Student: The target is 6-carboxy-5,6,7,8-tetrahydropterin synthase from Eubacteriales: MYRLTVIKRFAAAHRLVNYQGQCARLHGHTWTVEVSVGGEKLDSCGMLIDFRALKELVGKIVGELDHSYLNDLHPFNELNFNPTAENLARHIFYKLKSLLPPDLTMSEVRVWESPDVCASYREDVIP

The starting binder is this nanobody: ELQLVESGGGLVQAGGSLTVSCAASGRTISTFVLGWSRQAPGKERELVAVILLPDQANYADTVKGRFTISRDNAKNTLYLQMNSLKPEDTAMYYCAARNFFSKNWDYWGQGTQVTVSG

Predicted complex (target, then binder):
């Protein structure tokens, strides 16, 4: 099983509704997103997928978040759904899963709200 | 073509419970974002519950803690369990679906009436 990883950044503001603390106020971050995909079958050039193609897929998703107020974006604009690092990681995971070629699988999405804190999402929960 | 049909509405006393169901046909619901909206007479339709992929549920503040959205992919059916019902919950209840990428709710049922008396 091979794993490929792509890292992208975006700048966006958010706030946490129904929350007691400083995060309830509008504030912004430079978010770092790490996307990992897996697969077993290499092409004739020995690649699982061209990194340029993977970066383009990730860039498309991340670009929709860039320079925005996350609370106004779907799905965070429904029912005051807080755009936490956890919810961003899950959102990005399923958007990419729907675009991924059938012989590749989503492995993990990690989202850094700052350089020192990260939330991650994967479907296979290890107890 | 996805089609949605609600059932299970009726008259219930305040404080009671009711489950409404939404049977889907034509396509499987497993890849859709699903939700319940309601509309009281003379009021705007409001989204009360949504279930995001894979199973993240979220609720309007007015129903949080009383309503539970769920789905059964094997039966191709969406549910809304409503507990501790109040007269202000009286409305026509609609199930809705959207494709993962869609910003709009493109599929709607015809609704089932829930009336809470007392």
């Amino acid at each position: 099983m091979y794993r490929l990883t792509v890292i992208k950044r975006f700048a966006a503001a958010h706030r946490l509704v129904n929350y007691q603390g400083q995060c309830a106020r509008l504030h912004g971050h430079t978010w770092t997103v790490e996307v990992s995909v897996g697969g077993e079958k290499l092409d004739s050039c020995g690649m699982l997928i061209d990194f340029r193609a993977l970066k383009e897929l990730v860039g498309k998703i991340v670009g929709e978040l860039d320079h925005s107020y996350l609370n106004d974006l779907h799905p965070f604009n429904e029912l005051n759904f807080n755009p936490t690092a956890e919810n961003l990681a899950r959102h990005i995971f399923y958007k990419l899963k729907s675009l991924l070629p059938p012989d590749l699988t989503m492995s993990e999405v990690r989202v850094w709200e700052s350089p020192d804190v990260c939330a991650s999402y994967r479907e296979d929960v290890i107890p | 073509e996805l089609q949605l049909v609600e059932s299970g509405g009726g008259l219930v006393q305040a404080g009671g419970s009711l489950t409404v169901s939404c049977a889907a046909s034509g396509r499987t619901i497993s890849t859709f974002v699903l939700g319940w909206s309601r509309q009281a007479p003379g009021k705007e339709r409001e989204l009360v519950a949504v279930i995001l992929l894979p199973d993240q549920a979220n609720y309007a503040d007015t129903v949080k803690g009383r309503f539970t959205i769920s789905r059964d992919n094997a039966k191709n059916t969406l549910y809304l369990q409503m507990n501790s019902l109040k007269p202000e919950d009286t409305a026509m209840y609609y199930c809705a679906a959207r494709n993962f990428f869609s910003k709009n709710w493109d599929y709607w049922g015809q609704g089932t009436q829930v009336t809470v008396s007392g």

Tutor: Every structure and effect here comes from computational prediction, not measurement.

Student: Is complex formation favoured or disfavoured by changing the binder's glutamine 56 to glycine and tyrosine 59 to phenylalanine in CDR2, with phenylalanine 101 to valine in CDR3?

Tutor: Disfavoured, in the prediction. Neither this design nor its parent, the best design so far, is placed reliably on the target, so contacts cannot explain why.

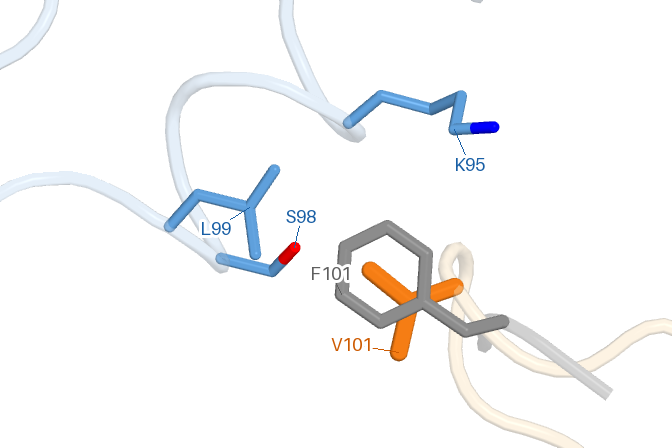
Phenylalanine 101 to valine, with the old side chain gray, the new one orange, and target Lys95, Ser98 and Leu99 blue. Only one of the repeated predictions is pictured each time, with dashes for its possible hydrogen bonds; the discussion ignores those that don't recur across predictions.

Student: Would you rate asparagine 99 to glutamine, in CDR3, as positive, negative or null for affinity?

Tutor: Null, as predicted affinity is about the same. The longer amide finds no consistent partner on the target, and the parent stays.

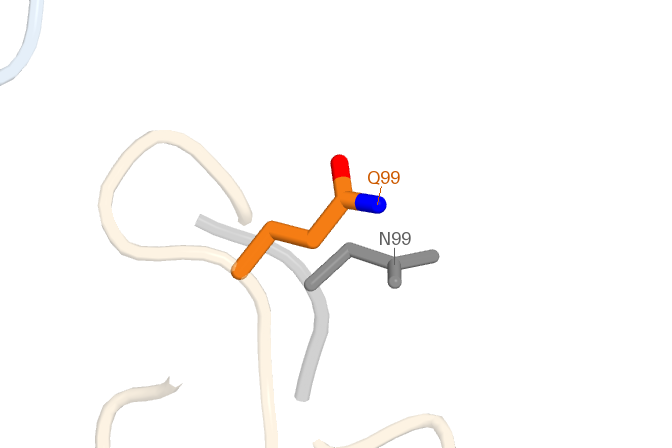
Asparagine 99 to glutamine, with no target residue near enough to draw.

Student: What does glutamine 56 to methionine do to affinity?

Tutor: It is predicted to lower it. This CDR2 side chain trades a polar amide for a greasy thioether, but the binding geometry is too uncertain to supply a reason.

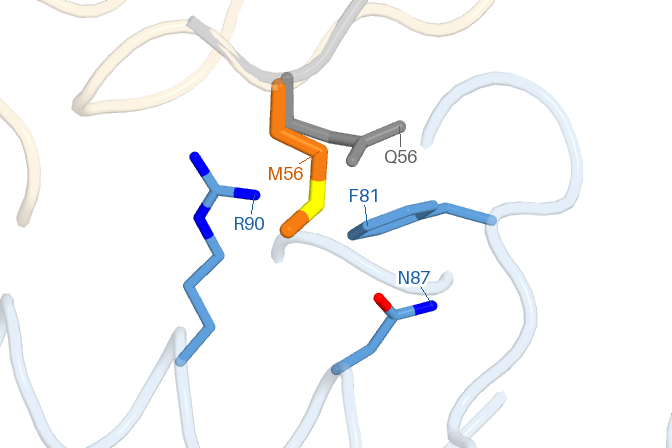
Glutamine 56 to methionine, with target Phe81, Asn87 and Arg90.

Student: Does tryptophan 105 to leucine, in CDR3, favour or disfavour the complex?

Tutor: It disfavours it, as modelled. A large ring and its hydrogen-bond donor are gone, though without a dependable placement I cannot name a lost contact.

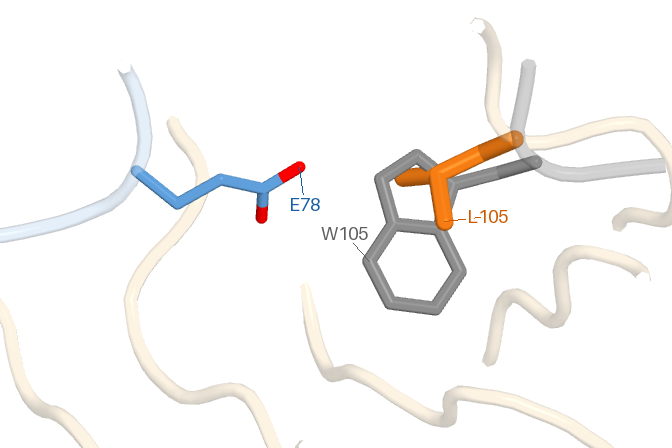
Tryptophan 105 to leucine, with target Glu78.

Student: Is asparagine 58 to aspartate, in CDR2, positive, negative or null?

Tutor: Negative for predicted affinity. It adds a charge with little change of shape, but how the binder docks remains unclear. The starting design is still the parent.

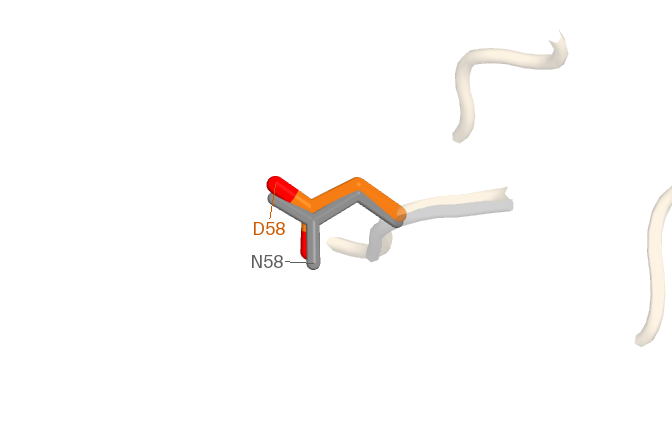
Asparagine 58 to aspartate, with the old binder laid onto the new pose and no target residue within drawing range.

Student: How does phenylalanine 100 to isoleucine, in CDR3, affect affinity?

Tutor: It raises predicted affinity greatly. The binder now has a well-defined placement, with Ile100 against target Tyr94 and Lys95. A compact hydrophobic side chain may fit beside the tyrosine ring and the lysine's carbon stem better than a bulky ring does. This becomes the parent.

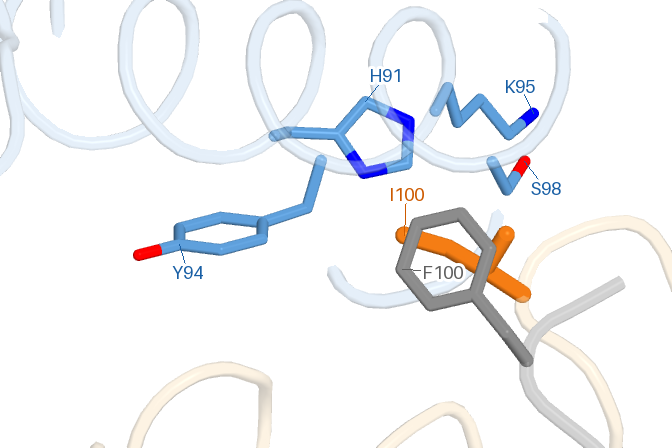
Phenylalanine 100 to isoleucine, with target His91, Tyr94, Lys95 and Ser98.

Student: Is the complex favoured or disfavoured by proline 54 to leucine, in CDR2?

Tutor: Strongly disfavoured, by prediction. In the parent, Pro54 rests against target Arg90 and Tyr94; with leucine, the whole placement becomes uncertain. Proline's rigidity may hold the loop in a shape that suits that surface.

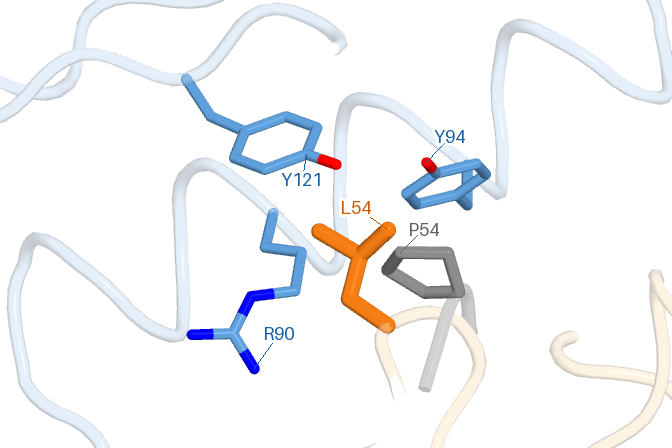
Proline 54 to leucine, with target Arg90, Tyr94 and Tyr121.

Student: How would you rate leucine 52 to isoleucine, also in CDR2?

Tutor: Strongly negative for computed affinity. Both isomers contact target Pro75 and Phe81, and target Arg90 even gains hydrogen bonds with binder Gln56 and the Leu53 backbone. The contacts do not explain the drop.

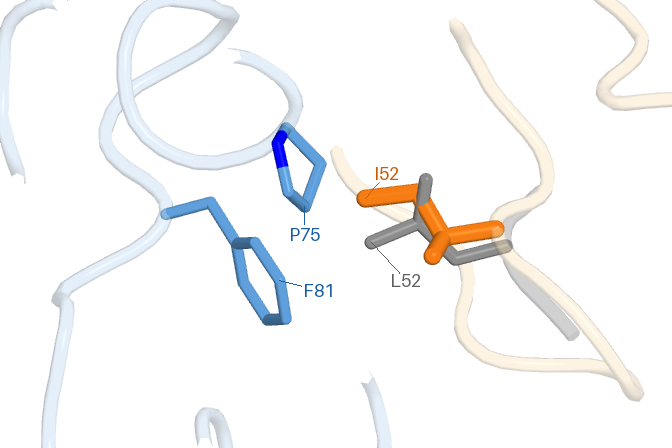
Leucine 52 to isoleucine, with target Pro75 and Phe81.

Student: What does arginine 98 to leucine, in CDR3, do to affinity?

Tutor: It lowers modelled affinity sharply. Binder Arg98 lies against target His74 and forms a salt bridge with target Glu78. With leucine, the binder has no reliable placement, which suggests that this polar patch needs a polar partner.

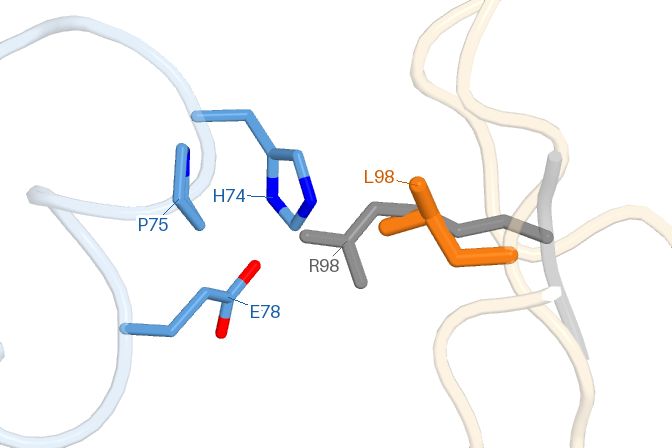
Arginine 98 to leucine, with target His74, Pro75 and Glu78.

Student: Does leucine 52 to histidine favour or disfavour complex formation?

Tutor: It is predicted to favour it. Histidine keeps the contacts with target Pro75 and Phe81, and its flat ring may suit those rings better than leucine or isoleucine does.

Shifts elsewhere could also matter. Hydrogen bonds appear between the binder's Leu53 backbone, Asp61 and Arg98 and the target's Arg90, Asn80 and His74, respectively. Meanwhile binder Gln56 leaves target Phe81, binder Phe101 leaves target Ile61, and binder Trp105 loses its hydrogen bond to target Glu78. This design is the new parent.

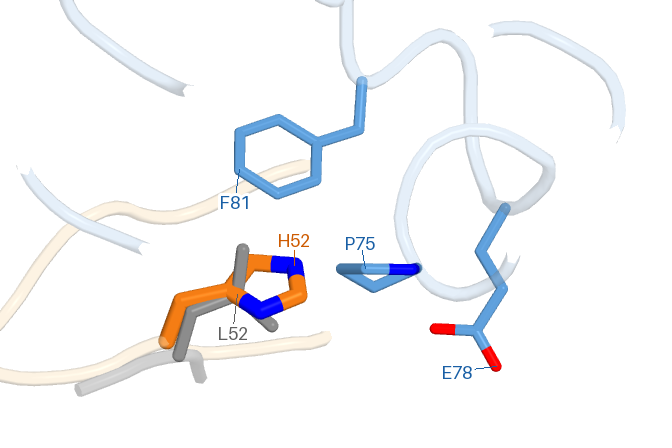
Leucine 52 to histidine, with target Pro75, Glu78 and Phe81.

Student: Rate this set for affinity: glutamine 56 to tyrosine in CDR2, with arginine 98 to phenylalanine and lysine 103 to proline in CDR3.

Tutor: Strongly negative, in the prediction. Binder Tyr56 keeps target Arg90 and adds Phe81. Binder Phe98 still touches target His74, but loses the hydrogen bond to it and the salt bridge to Glu78, and binder Pro103 only grazes that histidine, where lysine sat against it. Binder Trp105 regains its hydrogen bond while Asp61 loses its own. Lost polarity at 98 would fit the leucine result there, but the three substitutions are not separated.

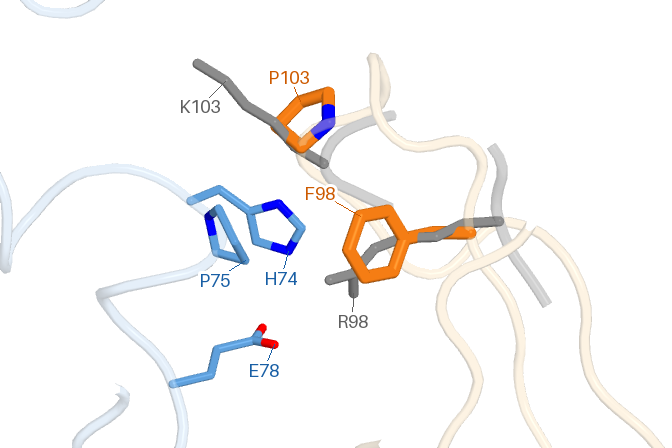
Arginine 98 to phenylalanine and lysine 103 to proline, with target His74, Pro75 and Glu78.

Student: What happens to affinity with histidine 52 to leucine and leucine 53 to proline in CDR2, plus lysine 103 to proline?

Tutor: It is expected to fall steeply. Binder positions 52 and 53 keep their partners, Pro103 makes a backbone hydrogen bond to target His74, and CDR2 adds packing against target Phe81 and Tyr121. However, binder Asp61 and Arg98 lose their hydrogen bonds. Leucine at 52 undoes an earlier gain, and Pro103 appears in another poor design, but these mixed contacts single out no cause.

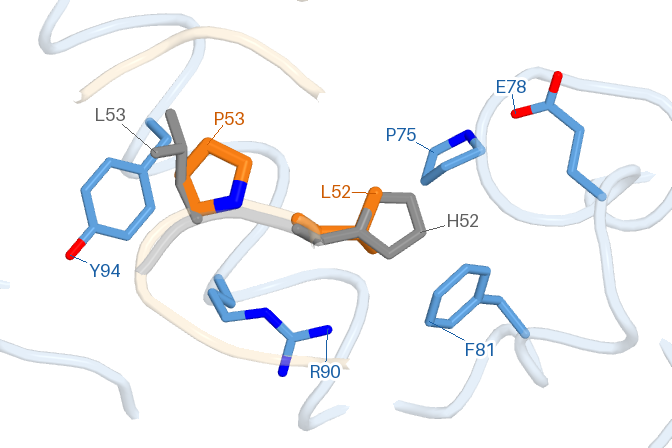
Histidine 52 to leucine and leucine 53 to proline, with target Pro75, Phe81, Arg90 and Tyr94.

Student: Is the complex favoured or disfavoured by leucine 53 to proline, with arginine 98 to aspartate and asparagine 104 to glycine in CDR3?

Tutor: Favoured, as modelled. Binder Asp98 keeps the packing and hydrogen bond with target His74, and its salt bridge goes to target Lys95 instead of Glu78. With both charges nearby on the target, either sign can apparently find a partner.

Binder Pro53, like leucine, touches target Tyr94 and makes a backbone hydrogen bond to Arg90. Binder Gly104 just brushes target His74, where asparagine had no lasting contact. Binder Thr31 in CDR1 gains target Tyr94, Lys97 and Ser98, while binder Asn58, Asp61 and Ile100 lose target Phe81, Asn80 and Tyr94, respectively. No single substitution can take the credit, and all three pass into the parent.

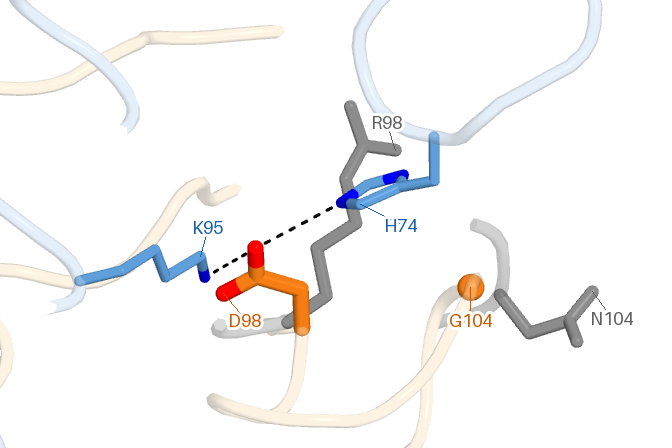
Arginine 98 to aspartate and asparagine 104 to glycine, with target His74 and Lys95 and the old binder laid onto the new pose.

Student: Positive, negative or null: glutamine 56 to serine, isoleucine 100 to glutamate and glycine 104 to tryptophan?

Tutor: Negative for predicted affinity. The parent's Ile100 sits against target Ser98 and Leu99, whereas glutamate lands beside target Glu64. Those like charges may repel, despite a backbone hydrogen bond to target Lys95. The binder's shorter Ser56 scarcely reaches target Arg90, and its Trp104 finds no stable partner. Packing is gained and lost elsewhere, and binder Asn58 loses its hydrogen bond to the target's Leu79 backbone, so the blame may be shared.

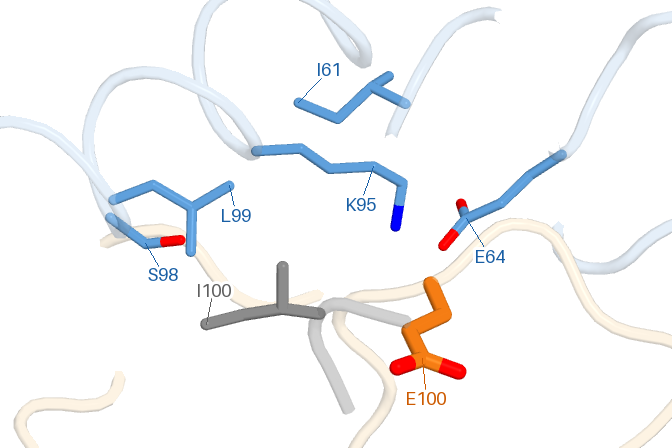
Isoleucine 100 to glutamate, with target Glu64, Lys95, Ser98 and Leu99.

Student: What does phenylalanine 101 to leucine, in CDR3, do to affinity?

Tutor: Nothing meaningful; predicted affinity holds steady. Leucine keeps target Lys60 but loses Ile61 and Leu99, and binder Asn99 loses its backbone hydrogen bond to target Lys95. Those contacts seem dispensable here. The parent stays.

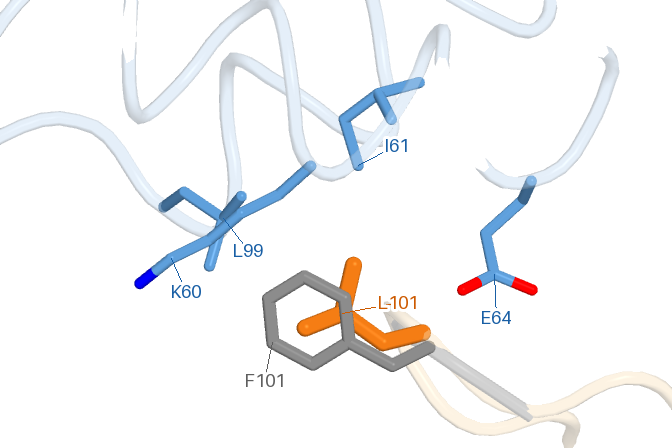
Phenylalanine 101 to leucine, with target Lys60, Ile61, Glu64 and Leu99.

Student: Which design is best overall?

Tutor: The one combining leucine 52 to histidine, leucine 53 to proline, arginine 98 to aspartate, phenylalanine 100 to isoleucine and asparagine 104 to glycine. It is predicted to bind far better than the start, with a confidently modelled interface: ELQLVESGGGLVQAGGSLTVSCAASGRTISTFVLGWSRQAPGKERELVAVIHPPDQANYADTVKGRFTISRDNAKNTLYLQMNSLKPEDTAMYYCAADNIFSKGWDYWGQGTQVTVSG

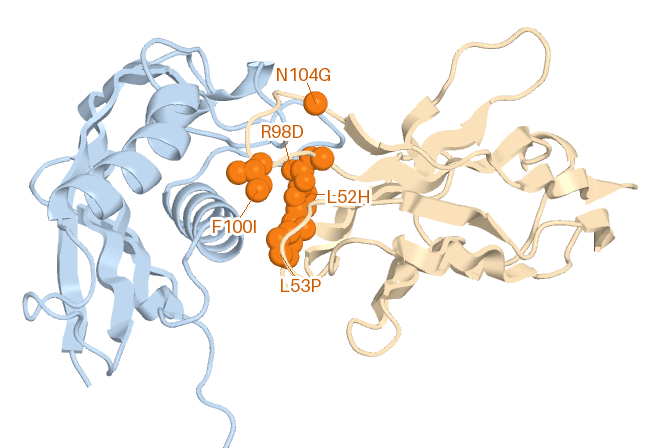
The whole final complex, with the target pale blue, the binder pale orange and side chains that differ from the start as orange spheres.

Student: What does this target want from a binder?

Tutor: In CDR3, the predictions favour a compact hydrophobic residue at 100, near target Ser98 and Leu99, and a charged, hydrogen-bonding residue at 98 that engages target His74 plus Glu78 or Lys95. They favour keeping tryptophan at 105 for target His74 and Glu78, while 101 accepts phenylalanine or leucine.

In CDR2, they favour histidine at 52 against target Pro75 and Phe81, and proline at 54 against target Arg90 and Tyr94, with the backbone at 53 bonding to that arginine. The amides of binder Gln56 and Asn58 seem worth keeping for target Arg90 and the Leu79 backbone.

They disfavour isoleucine at 52, leucine at 54, a hydrophobic residue at 98 and phenylalanine at 100. Glutamate at 100 and proline at 103 also look risky, though each appears only alongside other substitutions.